Mutating a minibinder against a bacterial short chain dehydrogenase

The starting design was a 63-residue minibinder: MFPIPFVDVETLLEKIPNVAVSAPYVDEDGDIIVGLFYVDKDGDIEVEVIDPEEIDIEELLRR

Its target was a bacterial short chain dehydrogenase: MKYGVAGEYGRLDVLVNNAAVAAVGTVGDIGTADWRQVMSVVADGTFFMSRAALPHLRAVGGNIVNVGSVSGLGGDWGLAAYNAAKGAVVNLTHAMALDHGAEGVRVNAVHPSLTATEMATPVVESETAMAAFRQRIPMQRAAEPEEVADVIAFLASADARFVNGVQIPVDGGLRASSGQPRMF

The predicted pose of the binder on its target:
Amino acid sequence: MKYGVAGEYGRLDVLVNNAAVAAVGTVGDIGTADWRQVMSVVADGTFFMSRAALPHLRAVGGNIVNVGSVSGLGGDWGLAAYNAAKGAVVNLTHAMALDHGAEGVRVNAVHPSLTATEMATPVVESETAMAAFRQRIPMQRAAEPEEVADVIAFLASADARFVNGVQIPVDGGLRASSGQPRMF
Amino acid sequence: MFPIPFVDVETLLEKIPNVAVSAPYVDEDGDIIVGLFYVDKDGDIEVEVIDPEEIDIEELLRR
């Protein structure tokens, strides 16, 4: 075993960007401070952490997995800043995958929808909210956080060694829909 | 304003070797900022709250 300043104990193979906050509001009523905070945590956080990690990931052929959201792939009522920030993560993933692929660094994203975290308990325990979500989620339930983590781990692993620049919904089929209400 | 973690940071740190995970962190003033989570040399989960423009990931990973 070699000993030195860097690279002997502090190896970085994977960066997962999971920094996310939301603020309720439309463009017409969200305050500048809330807008800037959401963009700073989500979009700037992804950018700055990725920039800092790249030299280390490049050195070992590592990769980045961005945790986006279905809210980056489509819009939601009353979440304008969150939609914009997660949308930035979507396209930043594309840009980094293109720019750093030749350096041996893969960059991919997962896009969860309703996930049964502690924060989601009020929604998951609401009969009315879950009935609405089941109209949109073919698999009829929230994901467990571990189910999202499994997809992240796959993308981070050597099994995904030729997967670069993808946007993977982890949403039980929600994104497969046209958006029209369920009629049958 | 509230954080939205989709994944348990501990689960990621257990599943993925040599990973660092950025996630929401509440500072002393109650503001939500970005924390960097990793497993230190003793196997403990650590979090660092740093200026993203001045971060030295190499130094953090050696701790």

All structures and changes in binding described here were computed, not measured.

The binder's first strand paired with the target, the backbones of Ala20 and Ser22 hydrogen bonding along target Val14 to Ala19. Its N-terminal loop reached target Tyr82 and Met119, its first helix lay against target Ala149 and Ile152, and its C-terminal region followed the target helix from Phe48 to His56. Each step mutated the best design so far, called the template. Residues belong to the binder unless marked as the target's.

Step 1 changed Val34 to Leu and Leu61 to Tyr. Val34 had touched target Ala19 and Val41, and Leu61 target Gly10 and Leu12. What the pair did to predicted binding was leave it about as it was. Leu34 moved to target Met49, while Tyr61 found no steady partner. The template stayed.

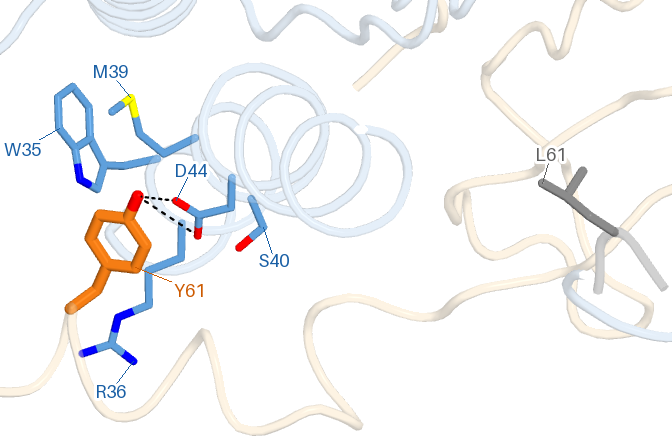
Leu61 to Tyr, with the old side chain gray and overlaid on the new pose, the new one orange, and target Trp35, Arg36 and Met39 blue. Throughout, dashed lines are the polar contacts of just the one model drawn; the text counts only contacts that most of the models share.

Step 2 changed Phe2 to Lys and Leu36 to Val. Phe2 had packed against target Ala22 and bonded to its backbone, while Leu36 grazed target Leu15 and Met49. With both applied, binding was expected to persist roughly unchanged. Lys2 only brushed target Val21, and Val36 settled on target Met49, suggesting that the Phe2 contact was dispensable or compensated.

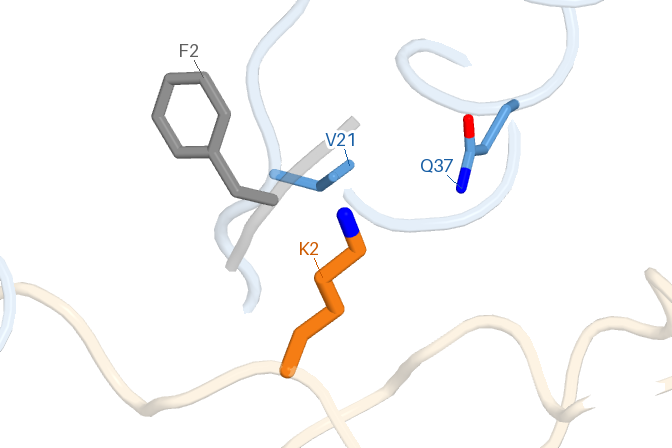
Phe2 to Lys near target Val21 and Gln37, with the old binder overlaid on the new pose.

Step 3 paired Leu12 to Phe with Leu36 to Val. Leu12, in the first helix, had rested on target Ala149 and Ile152. According to the prediction, the binder became worse at holding the target. Phe12 added target Val16, but Val7 lost target Ala149 and Ile152. Since Val36 had been tolerated in step 2, crowding by the ring seemed the likelier cause.

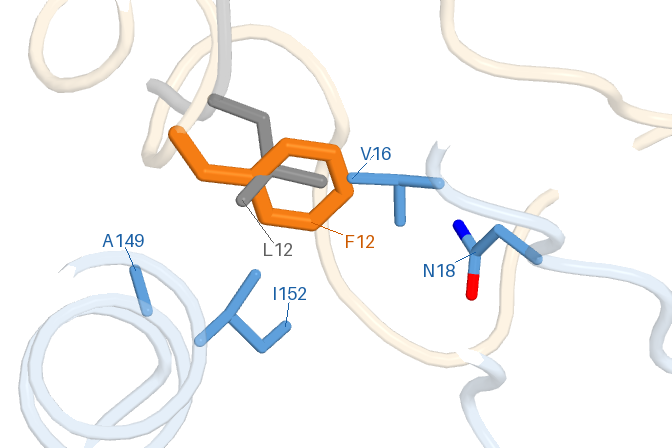
Leu12 to Phe among target Val16, Ala149 and Ile152.

Step 4 changed Phe6 to Met and Pro24 to Ile. Phe6 had sat against target Val67, Ser69 and Pro112, and Pro24 against target Ala19 and Ala20. Predicted affinity afterward was about the same. Met6 gave up target Val67 and Ile24 picked up target Val21, possibly an even trade of nonpolar contact.

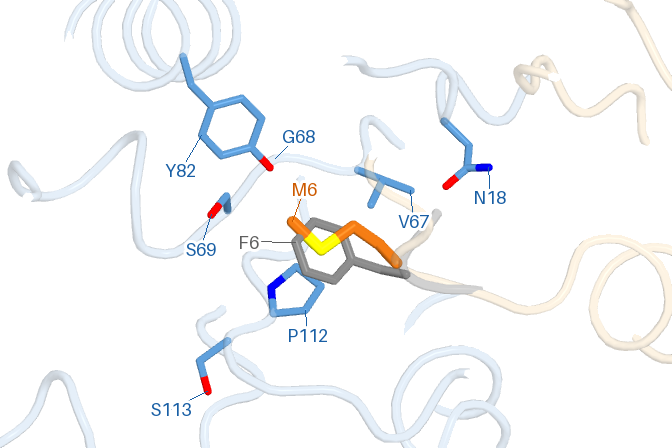
Phe6 to Met beside target Val67, Ser69 and Pro112.

Step 5 changed Ile16 to Tyr and Arg62 to Ile. Ile16, in a loop, had nestled among target Val14, Ala153 and Ala156, whereas Arg62 hardly reached target Gly10. The variant's computed affinity sank far below the template's. Tyr16 kept only target Ala153, and position 62 remained marginal. The small nonpolar hollow probably could not house a long ring with a polar tip.

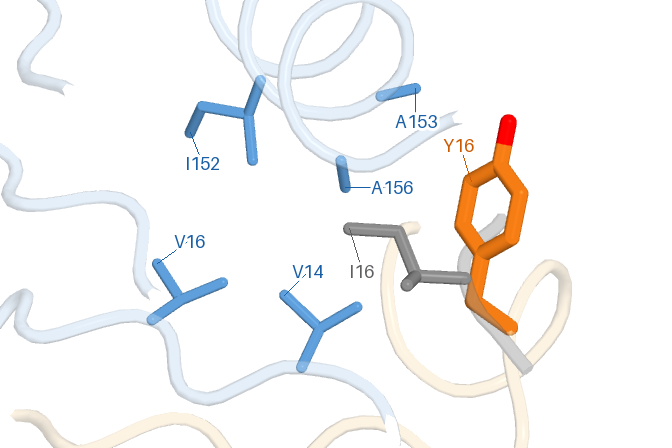
Ile16 to Tyr with target Val14, Ala153 and Ala156.

Step 6 changed Val7 to Trp and Ser22 to Ile. Val7 had touched target Val148, Ala149 and Ile152, and the Ser22 hydroxyl had bonded to target Asn17 and Asn18. In the model, the binder came out hardly more or less sticky. Trp7 hydrogen bonded to target Asn18 and reached target Val67, which Phe6 lost. Ile22 kept the strand pairing and packed against target Asn17, Ala19 and Met49. Gains and losses may have cancelled.

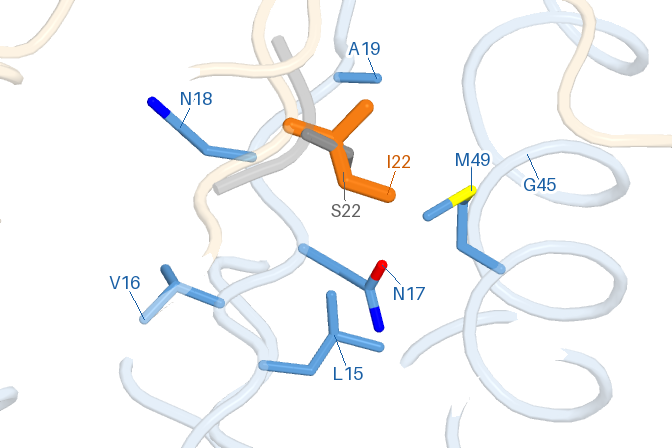
Ser22 to Ile beside target Asn17, Ala19 and Met49.

Step 7 changed Ile4 to Tyr and Ala20 to Pro. Ile4 had bonded to the backbone of target Ala20 and touched target Ala22 and Tyr82; the binder's Ala20 had paired with target Val14 and Val16. The effect on predicted binding was to weaken it greatly. No reliable pose emerged, so new contacts could not be read. Proline lacks the amide hydrogen needed for strand pairing, making it the likelier culprit, though Tyr4 could not be cleared.

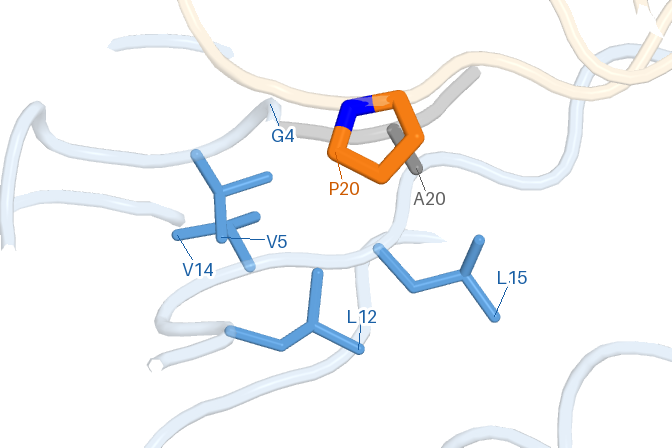
Ala20 to Pro near target Leu12, Val14 and Leu15.

Step 8 changed Ile4 to Gln and Pro5 to Val. In the N-terminal loop, Ile4 had leaned on target Ala22 and Tyr82, and Pro5 on target Met119. With these mutations, binding was expected to strengthen, and both entered the template. Gln4 kept the backbone bond and target Tyr82, while Val5 only skimmed target Asn18, Ala20 and Thr117. These contacts did not explain the gain; removing proline perhaps let the loop settle differently.

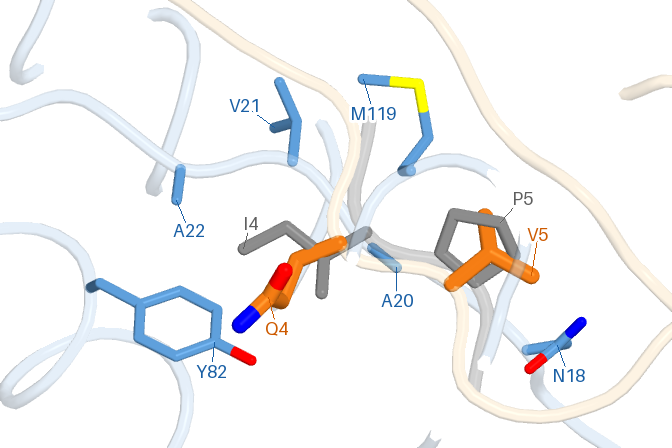
Ile4 to Gln and Pro5 to Val with target Ala20, Tyr82 and Met119.

Step 9 changed Ala20 to Leu and Ser22 to Leu. Both had paired with the target strand, and Ser22 by now also touched target Met49. The prediction made this binder better at holding the target, and it became the template. The pose shifted but the pairing survived, with Leu20 against target Leu12, and Leu22 against target Ala19 and Met49. Together the leucines probably buried nonpolar surface that the small residues had left open.

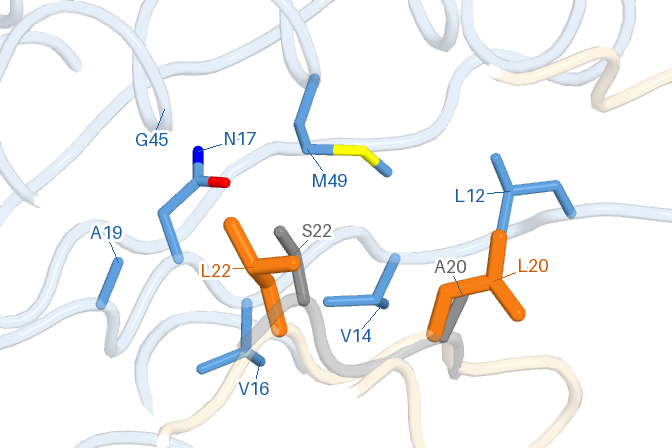
Ala20 to Leu and Ser22 to Leu with target Leu12, Ala19 and Met49.

Step 10 changed Asp27 to Asn and Pro52 to Ile. Asp27 had no lasting target contact, while Pro52, in a loop, lay on target Gly45 and Met49. Modelled affinity afterward was sharply reduced. Asn27 stayed free, and Ile52 kept both partners and added target Phe48, so its contacts did not account for the drop. The loop may have depended on proline's rigidity.

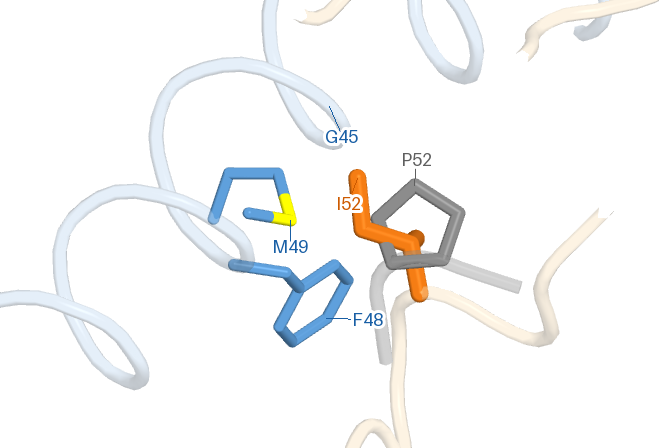
Pro52 to Ile against target Gly45, Phe48 and Met49.

Step 11 changed Val9 to Pro in the first helix and Glu46 to Gln in the third strand. Neither had steadily touched the target. The variant's predicted affinity stayed about level with the template's. The new residues also lay outside the interface, which probably explained the tolerance.

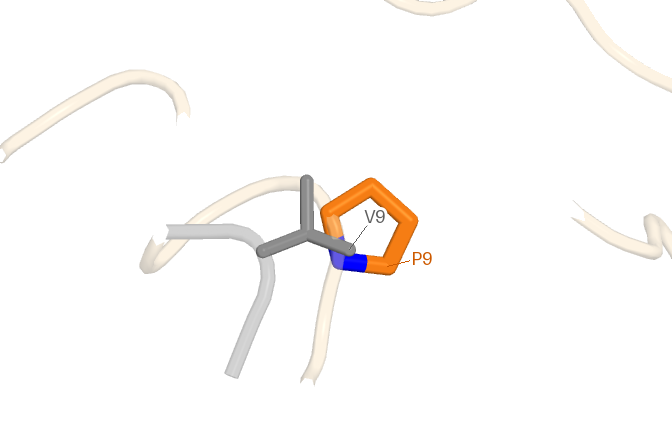
Val9 to Pro, with no target residue near enough to draw.

Step 12 combined Pro52 to Ile with Glu54 to Asp. Pro52 had covered target Gly45 and Met49, and Glu54 had no regular partner. In the model, the pair rendered the binder far less sticky. Ile52 slid to target Asp44 and Phe48, while Asp54 remained unengaged. Suspicion fell on the mutation shared with step 10.

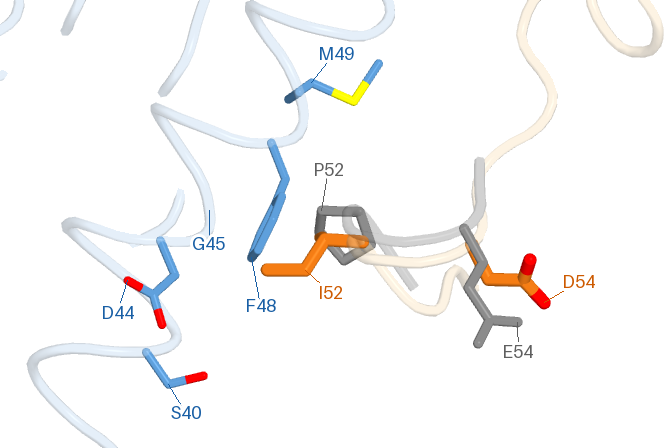
Pro52 to Ile and Glu54 to Asp near target Asp44, Phe48 and Met49.

Step 13 changed Leu22 to Tyr and Leu61 to Met. Leu22 had touched target Ala19 and Met49, and Leu61 target Gly10, Arg11, Leu12 and His56. What this did to computed binding was leave it much as before. Tyr22 kept its pairing and added target Gly45. Met61 retained target Arg11 and His56, its backbone bond moving from target Gly10 to Gly7. Position 22 apparently had room for a ring, but the template kept its leucines.

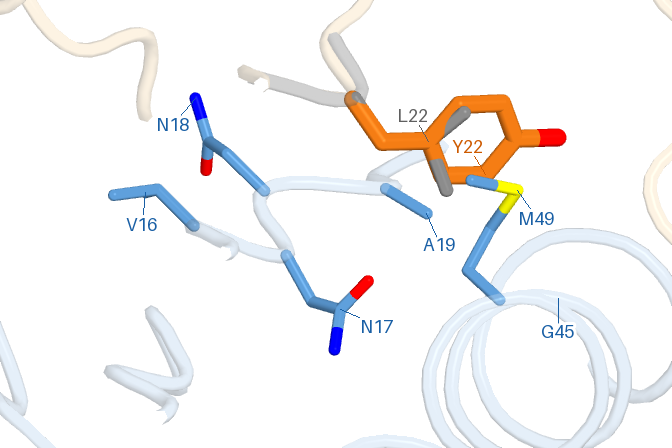
Leu22 to Tyr with target Ala19, Gly45 and Met49.

Step 14 changed Pro52 to Trp and Ile55 to Trp, two loop residues that had shared target Met49. With both applied, binding was expected to weaken. The pose shifted, both tryptophans engaged target Ser40 and Val41, and distant Asp8 lost target Pro145 and Glu146. Accommodating the rings may have cost the fit elsewhere.

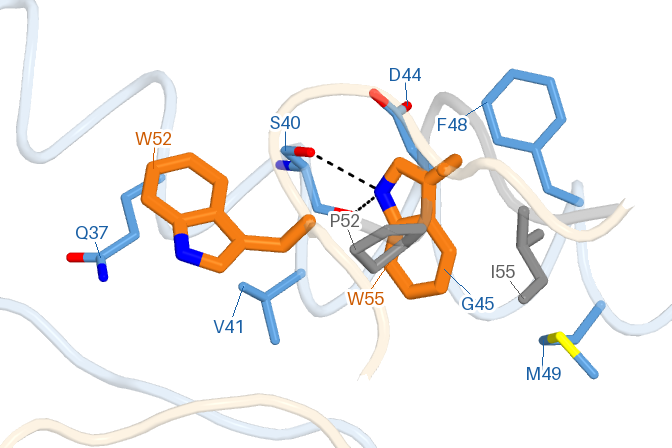
Pro52 to Trp and Ile55 to Trp near target Ser40, Val41 and Phe48, with the old binder overlaid on the new pose.

Step 15 changed Val5 to Glu and Ile50 to Thr. In this template, Val5 had touched target Met119 and bonded through its backbone to target Asn18, while Ile50 grazed target Met49. According to the prediction, the binder held the target less well. Glu5 traded both contacts for a hydrogen bond to target Tyr82, and Thr50 had no steady partner. That bond may not have repaid the lost packing and the cost of partly burying a charge.

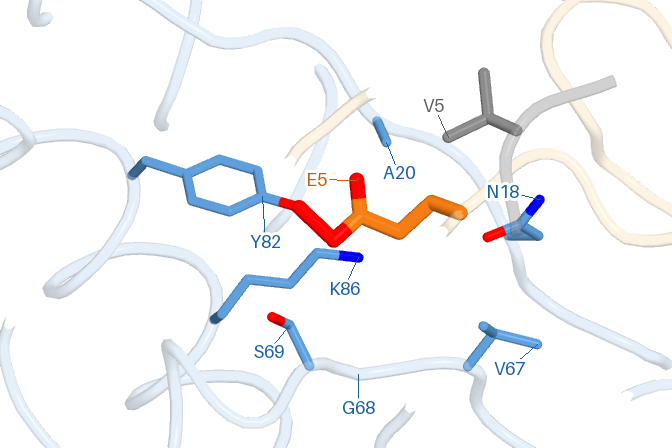
Val5 to Glu near target Asn18, Tyr82 and Lys86.

Step 16 changed Pro3 to Ile and Leu36 to Glu. Pro3 no longer had a stable contact, and Leu36, on the second strand, just reached target Met49. Predicted affinity afterward was greatly reduced. Ile3 brushed target Ala20, Val21 and Met119, Glu36 held nothing, and binder Val21 and Leu22 lost target Val16 and Ala19, respectively. A charge in nonpolar surroundings may have disturbed the pairing strand, although neither mutation was tested alone.

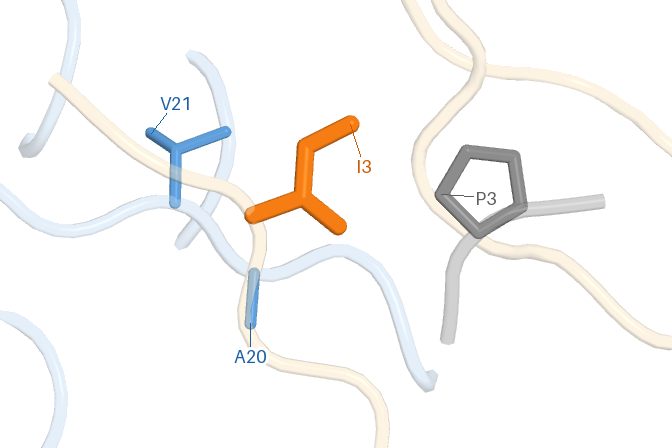
Pro3 to Ile near target Ala20 and Val21, with the old binder overlaid on the new pose.

Step 17 changed Pro52 to Trp and Ile57 to Met. Pro52 had rested on target Gly45 and Met49, and Ile57, in the second helix, on target Ala52, Ala53 and His56. The variant's modelled affinity fell below the template's. Met57 kept the same partners and Trp52 added target Val41 and Phe48. Extra contact again failed to help, hinting that loop shape mattered more.

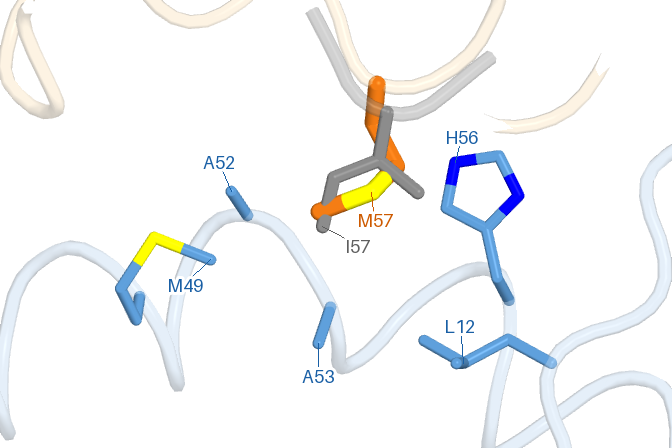
Ile57 to Met against target Ala52, Ala53 and His56.

Step 18 changed Lys15 to Arg and Pro52 to Ile. Lys15 had formed a salt bridge with target Asp150 and touched target Ala153; Pro52 had sat on target Gly45 and Met49. The computed binder was much less sticky. Arg15 kept only the salt bridge, and Ile52 exchanged target Met49 for Phe48. Ile52 was again the likeliest cause. The bulkier tryptophan variants had suffered less, so lost rigidity and branching near the backbone fitted better than size alone.

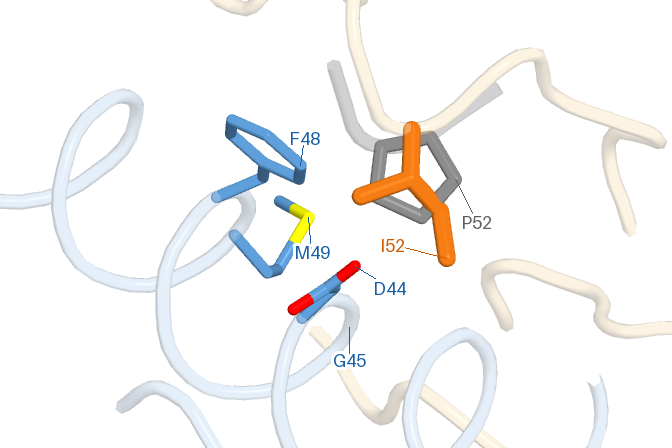
Pro52 to Ile beside target Gly45, Phe48 and Met49.

The best design was the template from step 9, carrying Ile4 to Gln, Pro5 to Val, Ala20 to Leu and Ser22 to Leu. It was predicted to bind far better than the start, with a confidently modelled interface.

Its sequence was: MFPQVFVDVETLLEKIPNVLVLAPYVDEDGDIIVGLFYVDKDGDIEVEVIDPEEIDIEELLRR

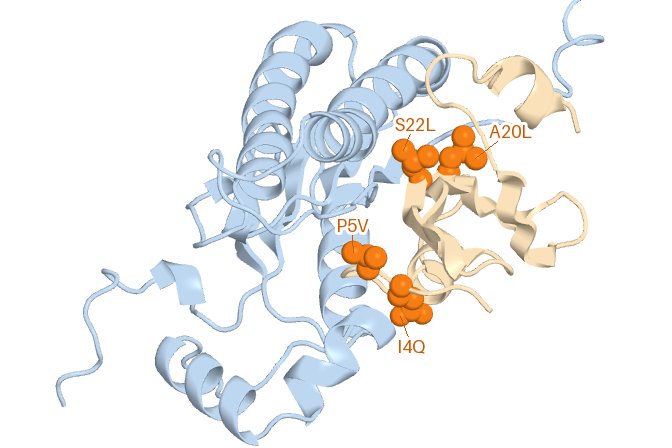
The whole final complex, with the target pale blue, the binder pale orange and the side chains that differ from the start as orange spheres.

The predictions favored a binder strand paired with target Val14 to Asn18, with leucines at positions 20 and 22 covering target Leu12, Ala19 and Met49. On one flank they favored aliphatic Leu12 and Ile16 against the target helix from Ala149 to Ala156, alongside a salt bridge from Lys15 to target Asp150, and Gln4 with Val5 in the N-terminal loop. On the other they favored Pro52 over target Gly45 and Met49, with nonpolar Ile55 and Ile57 continuing along that helix.

Since mutations came in pairs, the things to avoid were inferences: proline at position 20, aromatic rings at 12 or 16, glutamate at 5 or 36, and isoleucine or tryptophan in place of Pro52. Overall, the predictions favored nonpolar side chains sized to their sites on an intact paired strand, and added contacts alone were no assurance of improvement.